The target was a molecular chaperone from Bacillota, possibly a single domain of it.

Target sequence: MKTGLTKRQKTTCIYFDEASKTVEIQTHNTALKKRLTQYAAAYPNLCRQTDDDEQGGLTFEIDRRRFAVRLTAPYSDERRHAASELAKKNGLKGRPQL

Starting minibinder sequence: GLLIDLEALAAEAGTPVLVGPNLNPPPERVDRLLAELRRIVETAPAEEVAERFAAAFERHGLGRFRSVGPLPDPEAMLARMERHAEKVRARQ

In silico complex, binder last:
Amino acid sequence: MKTGLTKRQKTTCIYFDEASKTVEIQTHNTALKKRLTQYAAAYPNLCRQTDDDEQGGLTFEIDRRRFAVRLTAPYSDERRHAASELAKKNGLKGRPQL
Amino acid sequence: GLLIDLEALAAEAGTPVLVGPNLNPPPERVDRLLAELRRIVETAPAEEVAERFAAAFERHGLGRFRSVGPLPDPEAMLARMERHAEKVRARQ
């Protein structure tokens, strides 16, 4: 059965390094899939879907120069605290629960 | 472009984010890495797998692997890397 993936199985995987011209992003995250699908439709020469695992995971390649991550230290307690405090202060989050 | 905050992505969805180098090195080195990763998945406690993956990447000279957010499923981690490696090899 292809349904019923757990949260621990619903990963986002990002592969890139200094030598690569493109970044590969495999993701089950709904918001990220929407962003990447829209970007690929608007700029097919810079981003394209390359895979669908038929379990909710999509894979895209994007031009390295159109991609950036915030590469901070993993598990920064200060960053987690700040994000949590901001979410509580806003109370809205802008999620599908709308 | 596209800017991704790894901790925000992991925290918002409550799901793991895995970050690693592209698997472009010679196929033999990637094959040796994947064999070790399979062994780790089969023998280590699930909570130790991400750390042992990182050590394996360093040992094979393949760069840095990281896991951000909740504990990922070990079999899923390996499956994603195997599929990525297959796609990279096919492009060569």
């Amino acid at each position: 059965m292809k349904t019923g993936l757990t949260k621990r199985q619903k990963t986002t995987c990002i592969y890139f390094d200094e030598a690569s011209k493109t970044v590969e992003i495999q993701t089950h995250n709904t918001a990220l899939k929407k962003r990447l699908t829209q970007y690929a439709a608007a700029y097919p020469n810079l981003c394209r879907q390359t895979d669908d695992d038929e379990q909710g995971g999509l894979t895209f390649e994007i031009d390295r120069r159109r991609f950036a991550v915030r590469l901070t230290a993993p598990y920064s307690d200060e960053r987690r605290h700040a994000a949590s405090e901001l979410a509580k202060k806003n109370g809205l989050k802008g999620r599908p629960q709308l | 472009g596209l800017l991704i905050d790894l901790e925000a992505l992991a925290a918002e969805a409550g799901t793991p984010v895995l970050v690693g180098p592209n698997l472009n090195p010679p196929p033999e080195r990637v094959d040796r890495l994947l064999a070790e990763l399979r062994r780790i998945v089969e023998t280590a406690p699930a909570e130790e797998v991400a750390e042992r993956f990182a050590a394996a990447f360093e040992r094979h000279g393949l760069g840095r692997f990281r896991s951000v957010g909740p504990l990922p499923d070990p079999e899923a981690m390996l499956a994603r890397m195997e599929r990525h490696a297959e796609k990279v090899r096919a492009r060569q």

All structures and binding effects described here were predicted computationally, and none was measured in an experiment.

## Candidate 1: L2I and D5E

The binder swaps L2I and D5E, both in the first strand, gave a higher predicted affinity than the starting design. I2 kept the leucine's packing against target L36 and I62 and its backbone hydrogen bonds to target R66 and A68, while also reaching target Y39. E5 preserved the salt bridge to target R70. A closer hydrophobic fit may have helped, although the swaps were not separated. This candidate became the template, the best design so far and the basis for further swaps.

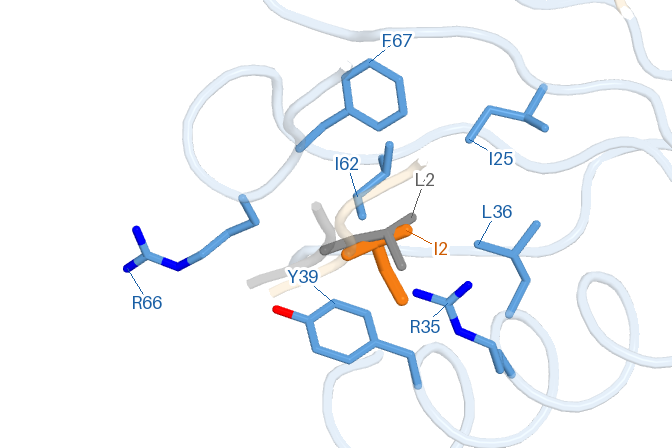
L2I beside target L36, Y39 and I62, with the old side chain in gray, the new one in orange and target residues in blue. In every panel, a dashed line is a polar contact in that particular model; some don't hold up in repeat predictions, and the text doesn't count them.

## Candidate 2: L6A

Predicted affinity was higher with L6A, in the first helix, and the swap entered the template. Alanine gave up the leucine's contacts with target V69 and L71 but retained the backbone hydrogen bond to target R70. Binder I2, I4 and V19 gained contacts with target F67, V69 and L71, respectively, suggesting that the smaller side chain let these residues settle closer.

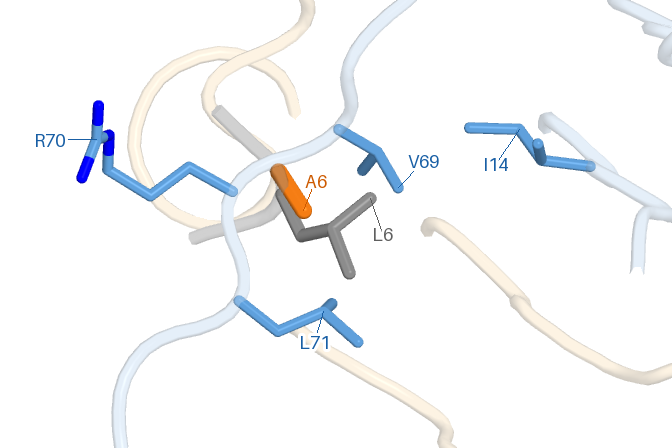
L6A near target V69, R70 and L71.

## Candidate 3: E5Q and P72E

Pairing E5Q with the loop swap P72E left predicted affinity far lower, and the binder could not be placed reliably. Glutamine removed the charge that had paired with target R70, while glutamate replaced a rigid proline that only grazed target R8 and T11. Either change could have been responsible.

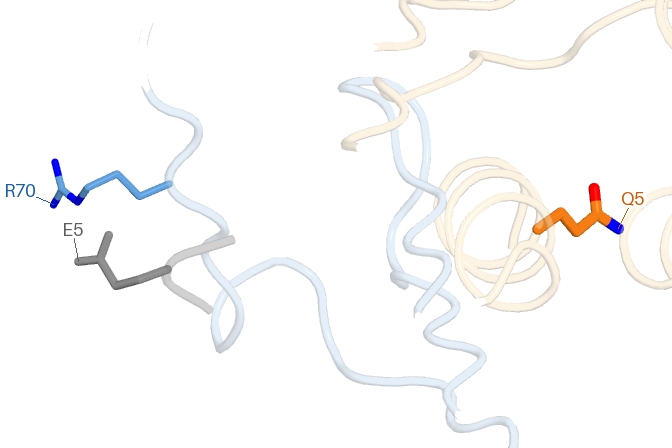
E5Q beside target R70, with the variant overlaid on the template's pose.

## Candidate 4: K87Y

K87Y, in the fourth helix, lowered predicted affinity sharply. The lysine had formed a salt bridge with target D51, whereas tyrosine rested against target E24 and T50. Binder R91 also lost its salt bridge to target E24. This acidic patch appeared to prefer a positive charge to a neutral ring.

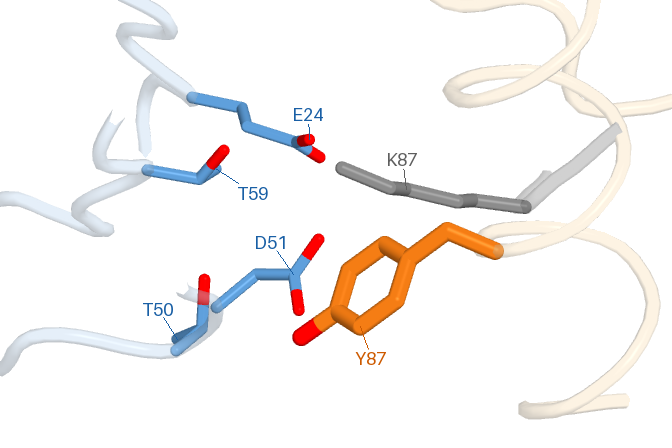
K87Y among target E24, T50, D51 and T59.

## Candidate 5: H84R

With H84R, one turn earlier in that helix, predicted affinity was much lower. Arginine still lay against target Y15 and turned the histidine's hydrogen bond to target E24 into a salt bridge. However, packing was lost between binder V19 and target I14, and between binder L71 and target R8. Accommodating the longer side chain may have shifted the binder.

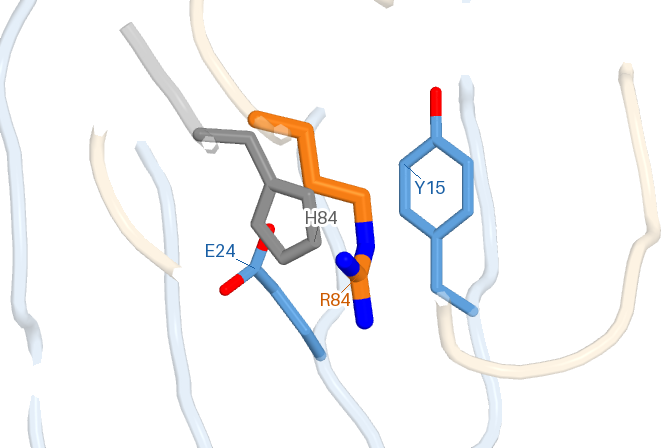
H84R next to target Y15 and E24.

## Candidate 6: E5D, L71Q and K87R

Together, E5D, L71Q and K87R left predicted affinity about the same, and the template was retained. Binder D5 kept the salt bridge to target R70, and Q71 the backbone hydrogen bond to target R8, but each lost its packing there. R87 kept the bridge to target D51 and added one to E24, along with a contact to T59. These changes were either minor or offset one another.

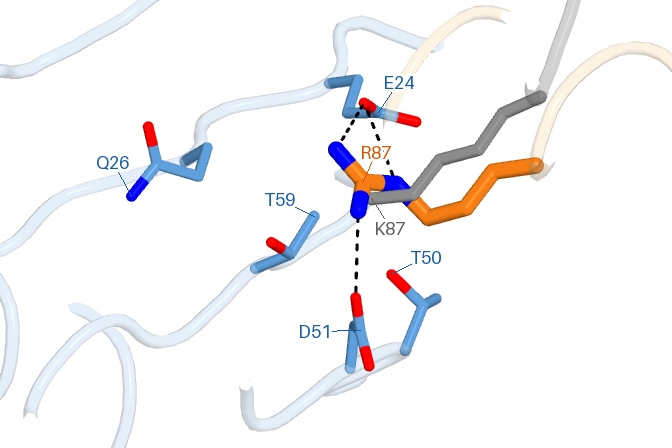
K87R among target E24, Q26, D51 and T59.

## Candidate 7: E5D

On its own, E5D made no appreciable difference to predicted affinity and was not adopted. The shorter acid no longer packed against target R70 but still formed the salt bridge, so the extra packing of glutamate seemed dispensable.

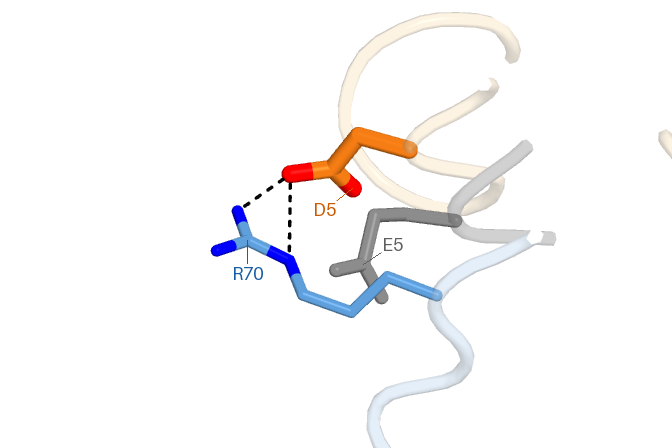
E5D beside target R70.

## Candidate 8: L71D

The binder loop swap L71D also left predicted affinity level with that of the template, which stayed in place. Aspartate lost the leucine's packing against target R8 while the backbone hydrogen bond persisted. As with glutamine, a hydrophobic side chain appeared unnecessary here.

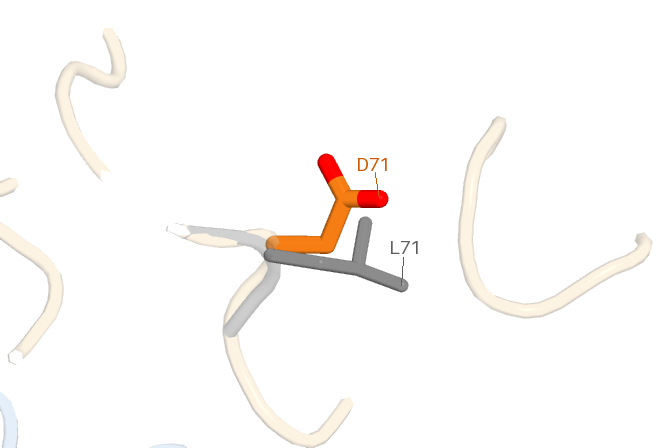
L71D with the template overlaid on the new pose and no target residue near enough to draw.

## Candidate 9: P16V

Predicted affinity was far lower after P16V, in the loop before the second strand, and no dependable binding mode emerged. The proline had nestled against target R8 and T11 and made a backbone hydrogen bond to target T12. Its ring probably held the backbone in a shape suited to strand pairing.

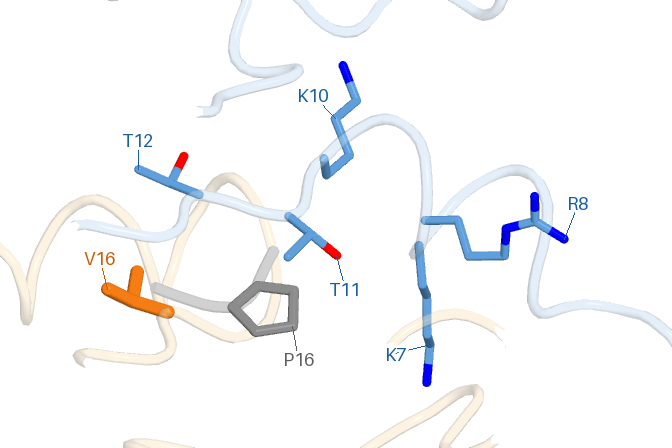
P16V near target R8, T11 and T12.

## Candidate 10: G1K, P16N and D73G

A candidate carrying G1K, P16N and D73G had a much lower predicted affinity, and its position on the target was uncertain. Binder G1 had made only marginal contact with target Y39 and R66, whereas D73 had paired with the backbone of target R8 and packed against R8 and Q9. Losing the proline could again have sufficed, although a flexible glycine at position 73 may have contributed.

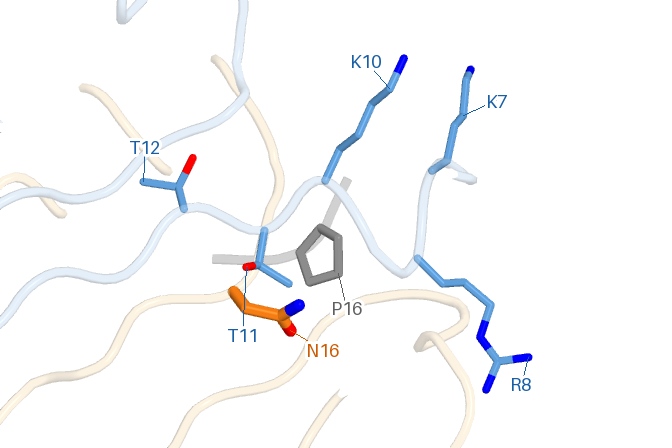
P16N near target R8, T11 and T12, with the variant superimposed on the template's pose.

## Candidate 11: R80D

The charge reversal R80D, in the fourth helix, produced a higher predicted affinity and was carried into the template. Aspartate kept the hydrogen bond to target T11 and the contact with C13, but lost the arginine's interactions with target Q9, Q26 and H28. Binder R83 also lost its salt bridge to target D51. These local changes did not explain the gain, which may instead have reflected new contacts of binder L9, V19 and N22 with target L32, V69 and D17, respectively.

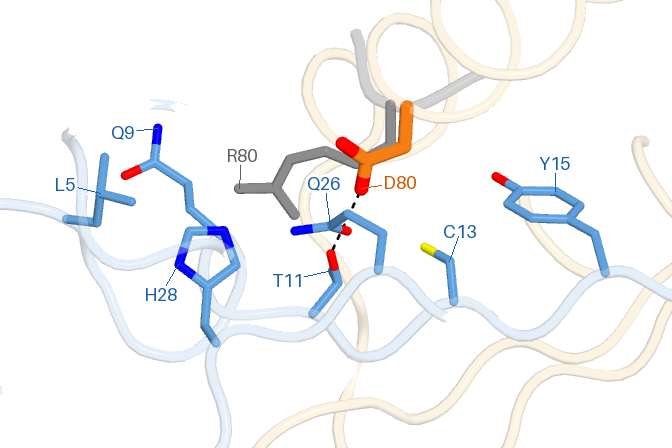
R80D among target T11, C13, Q26 and H28.

## Candidate 12: L3E

L3E, in the first strand, left predicted affinity essentially unchanged and was set aside. Glutamate maintained the backbone hydrogen bond to target R35 but not the leucine's packing against target A68, which apparently contributed little.

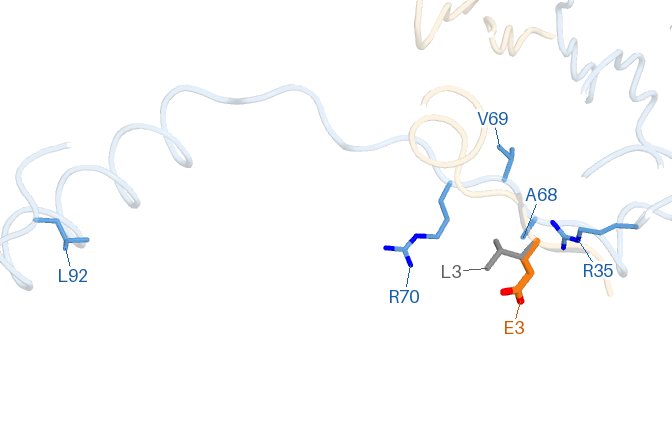
L3E near target R35 and A68.

## Candidate 13: R66Y

In the binder's third strand, R66Y led to a much lower predicted affinity. Tyrosine still touched target L71 but lacked the arginine's hydrogen bond to the backbone of target T72. Binder E7 also lost its bond to T72, and binder L9 and V19 lost packing against target L32 and V69. The arginine may therefore have steadied this side of the interface.

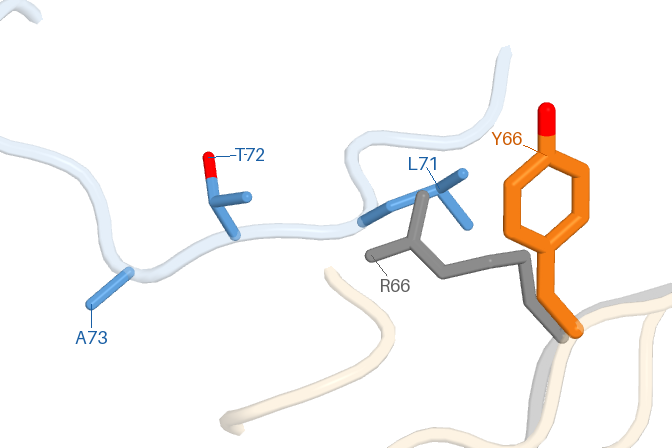
Binder R66Y beside target L71, T72 and A73.

## Candidate 14: E7A and L18F

When E7A and L18F were combined, predicted affinity was far lower and the complex could not be modelled with confidence. Alanine removed a first-helix side chain that had hydrogen-bonded to target T72. Phenylalanine enlarged a second-strand residue that had packed against target C13 and paired with the backbone of T12 and I14. This candidate alone could not distinguish their effects.

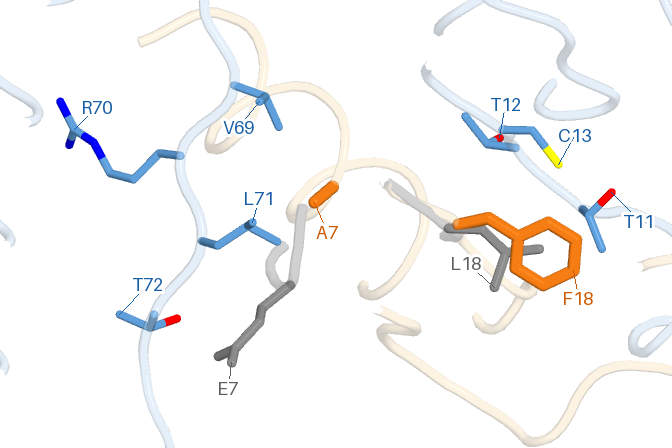
L18F and E7A with target T11, C13 and T72, the variant overlaid on the template's pose.

## Candidate 15: L18F

L18F alone lowered predicted affinity, though less severely. Phenylalanine preserved the leucine's interactions and added a contact with target T11, so the contacts did not account for the decline. The ring may have fitted awkwardly, and the milder outcome suggested that E7A had added to the previous loss.

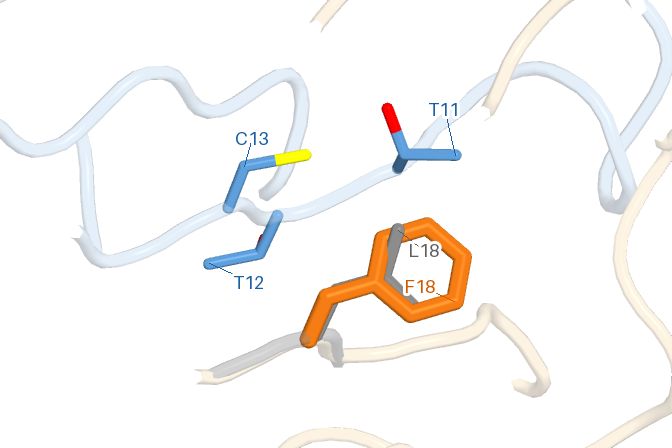
L18F against target T11, T12 and C13.

## Candidate 16: I2E

Introducing I2E resulted in a far lower predicted affinity. The isoleucine had occupied a hydrophobic patch formed by target L36, Y39, I62 and F67, whereas glutamate retained only a backbone hydrogen bond to target R66. Binder I4 left target I14, L32 and V69 for L36 and Y39, as though the strand had slipped to avoid burying a charge.

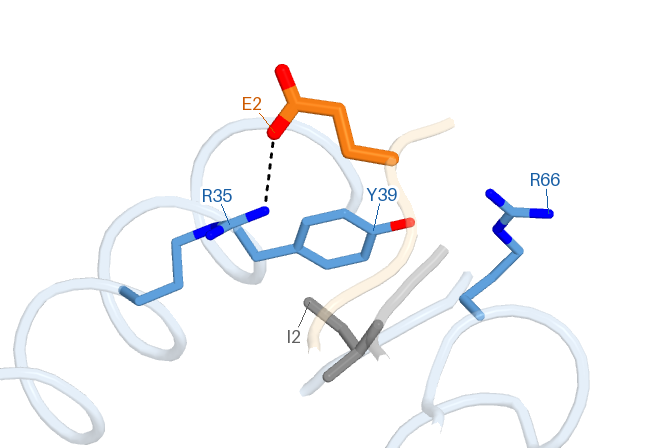
I2E near target R35, Y39 and R66, with the template overlaid on the new pose.

## Candidate 17: L3E, T15E and K87R

The combination of L3E, T15E and K87R had a higher predicted affinity and became the template. Binder T15, in a loop, had packed against target K7 and K10; glutamate kept the K10 contact, formed a salt bridge with K7 and hydrogen-bonded to target N29. Where lysine had bridged only target D51, R87 also bridged E24 and hydrogen-bonded to Q26. E3 retained the backbone bond to target R35. Better charge pairing was a plausible cause. L3E and K87R had each appeared in a neutral candidate, which pointed toward T15E, but that swap was never isolated.

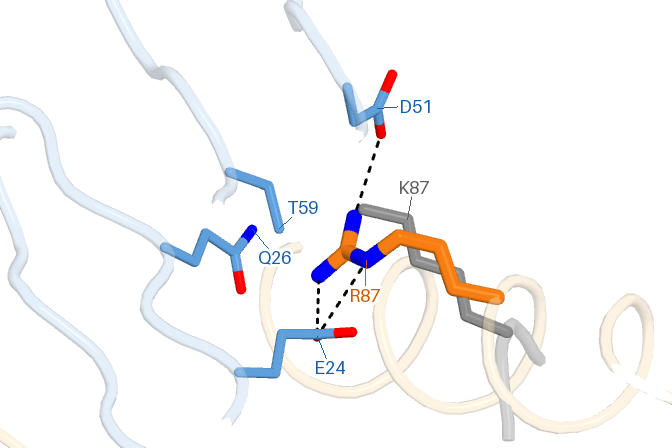
K87R with target E24, Q26, D51 and T59.

## Candidate 18: A50P

Predicted affinity held roughly steady with A50P, in the third helix, and the swap was not kept. Neither residue made persistent contact with the target, consistent with a position outside the interface.

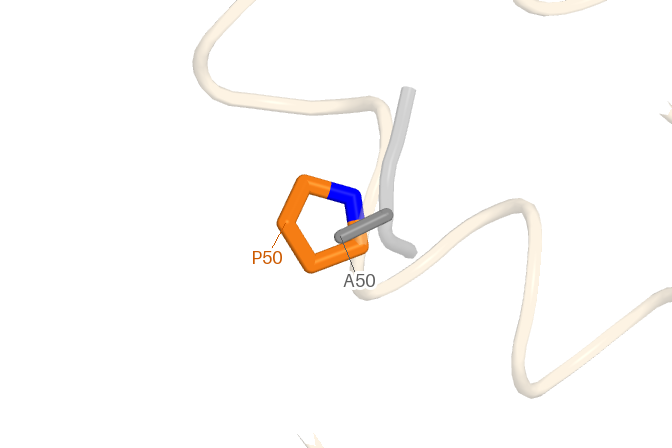
A50P, with no target residue close enough to show.

## The resulting design and the target's preferences

Candidate 17 was the best overall, with a confidently modelled interface and a predicted affinity far higher than that of the starting design. It carried L2I, L3E, D5E, L6A, T15E, R80D and K87R.

Final sequence: GIEIEAEALAAEAGEPVLVGPNLNPPPERVDRLLAELRRIVETAPAEEVAERFAAAFERHGLGRFRSVGPLPDPEAMLADMERHAERVRARQ

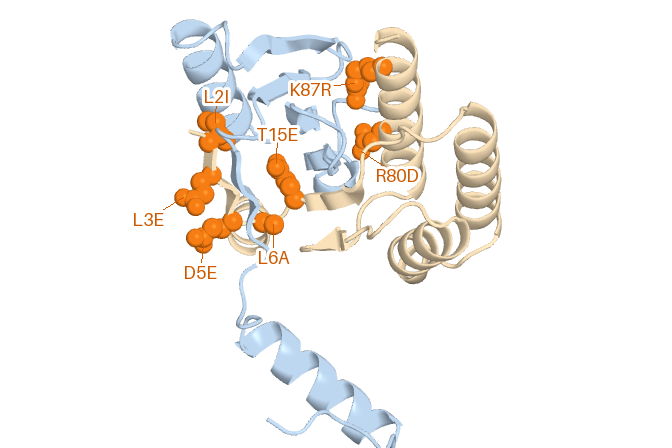
The final complex, with the target in pale blue, the binder in pale orange and side chains that differ from the start as orange spheres.

The predictions favored a binder that paired its backbone with two stretches of the target: binder positions 2 to 6 with target R66 to R70, and binder positions 16 to 20 with target T12 to F16. Along these stretches, they favored branched hydrophobic residues at binder positions 2 and 4, a small residue at 6, proline at 16 and leucine at 18, although position 4 was never varied.

Around this core, the preferred binder side chains were polar or charged: an acid at 15 facing target K7, arginine at 66 reaching the backbone of target T72, aspartate at 80 beside target T11, histidine at 84 against target Y15 and E24, and a basic residue at 87 facing target E24 and D51, flanked by binder R83 and R91. Either acid served at binder position 5, and positions 3, 50 and 71 tolerated the swaps tried.

The predictions disfavored an acid at binder position 2, replacement of P16, arginine at 84, and the aromatic residues tried at 18, 66 and 87. Removing the acids at binder positions 5, 7 and 73 also warranted caution, although each removal was tested only alongside other swaps.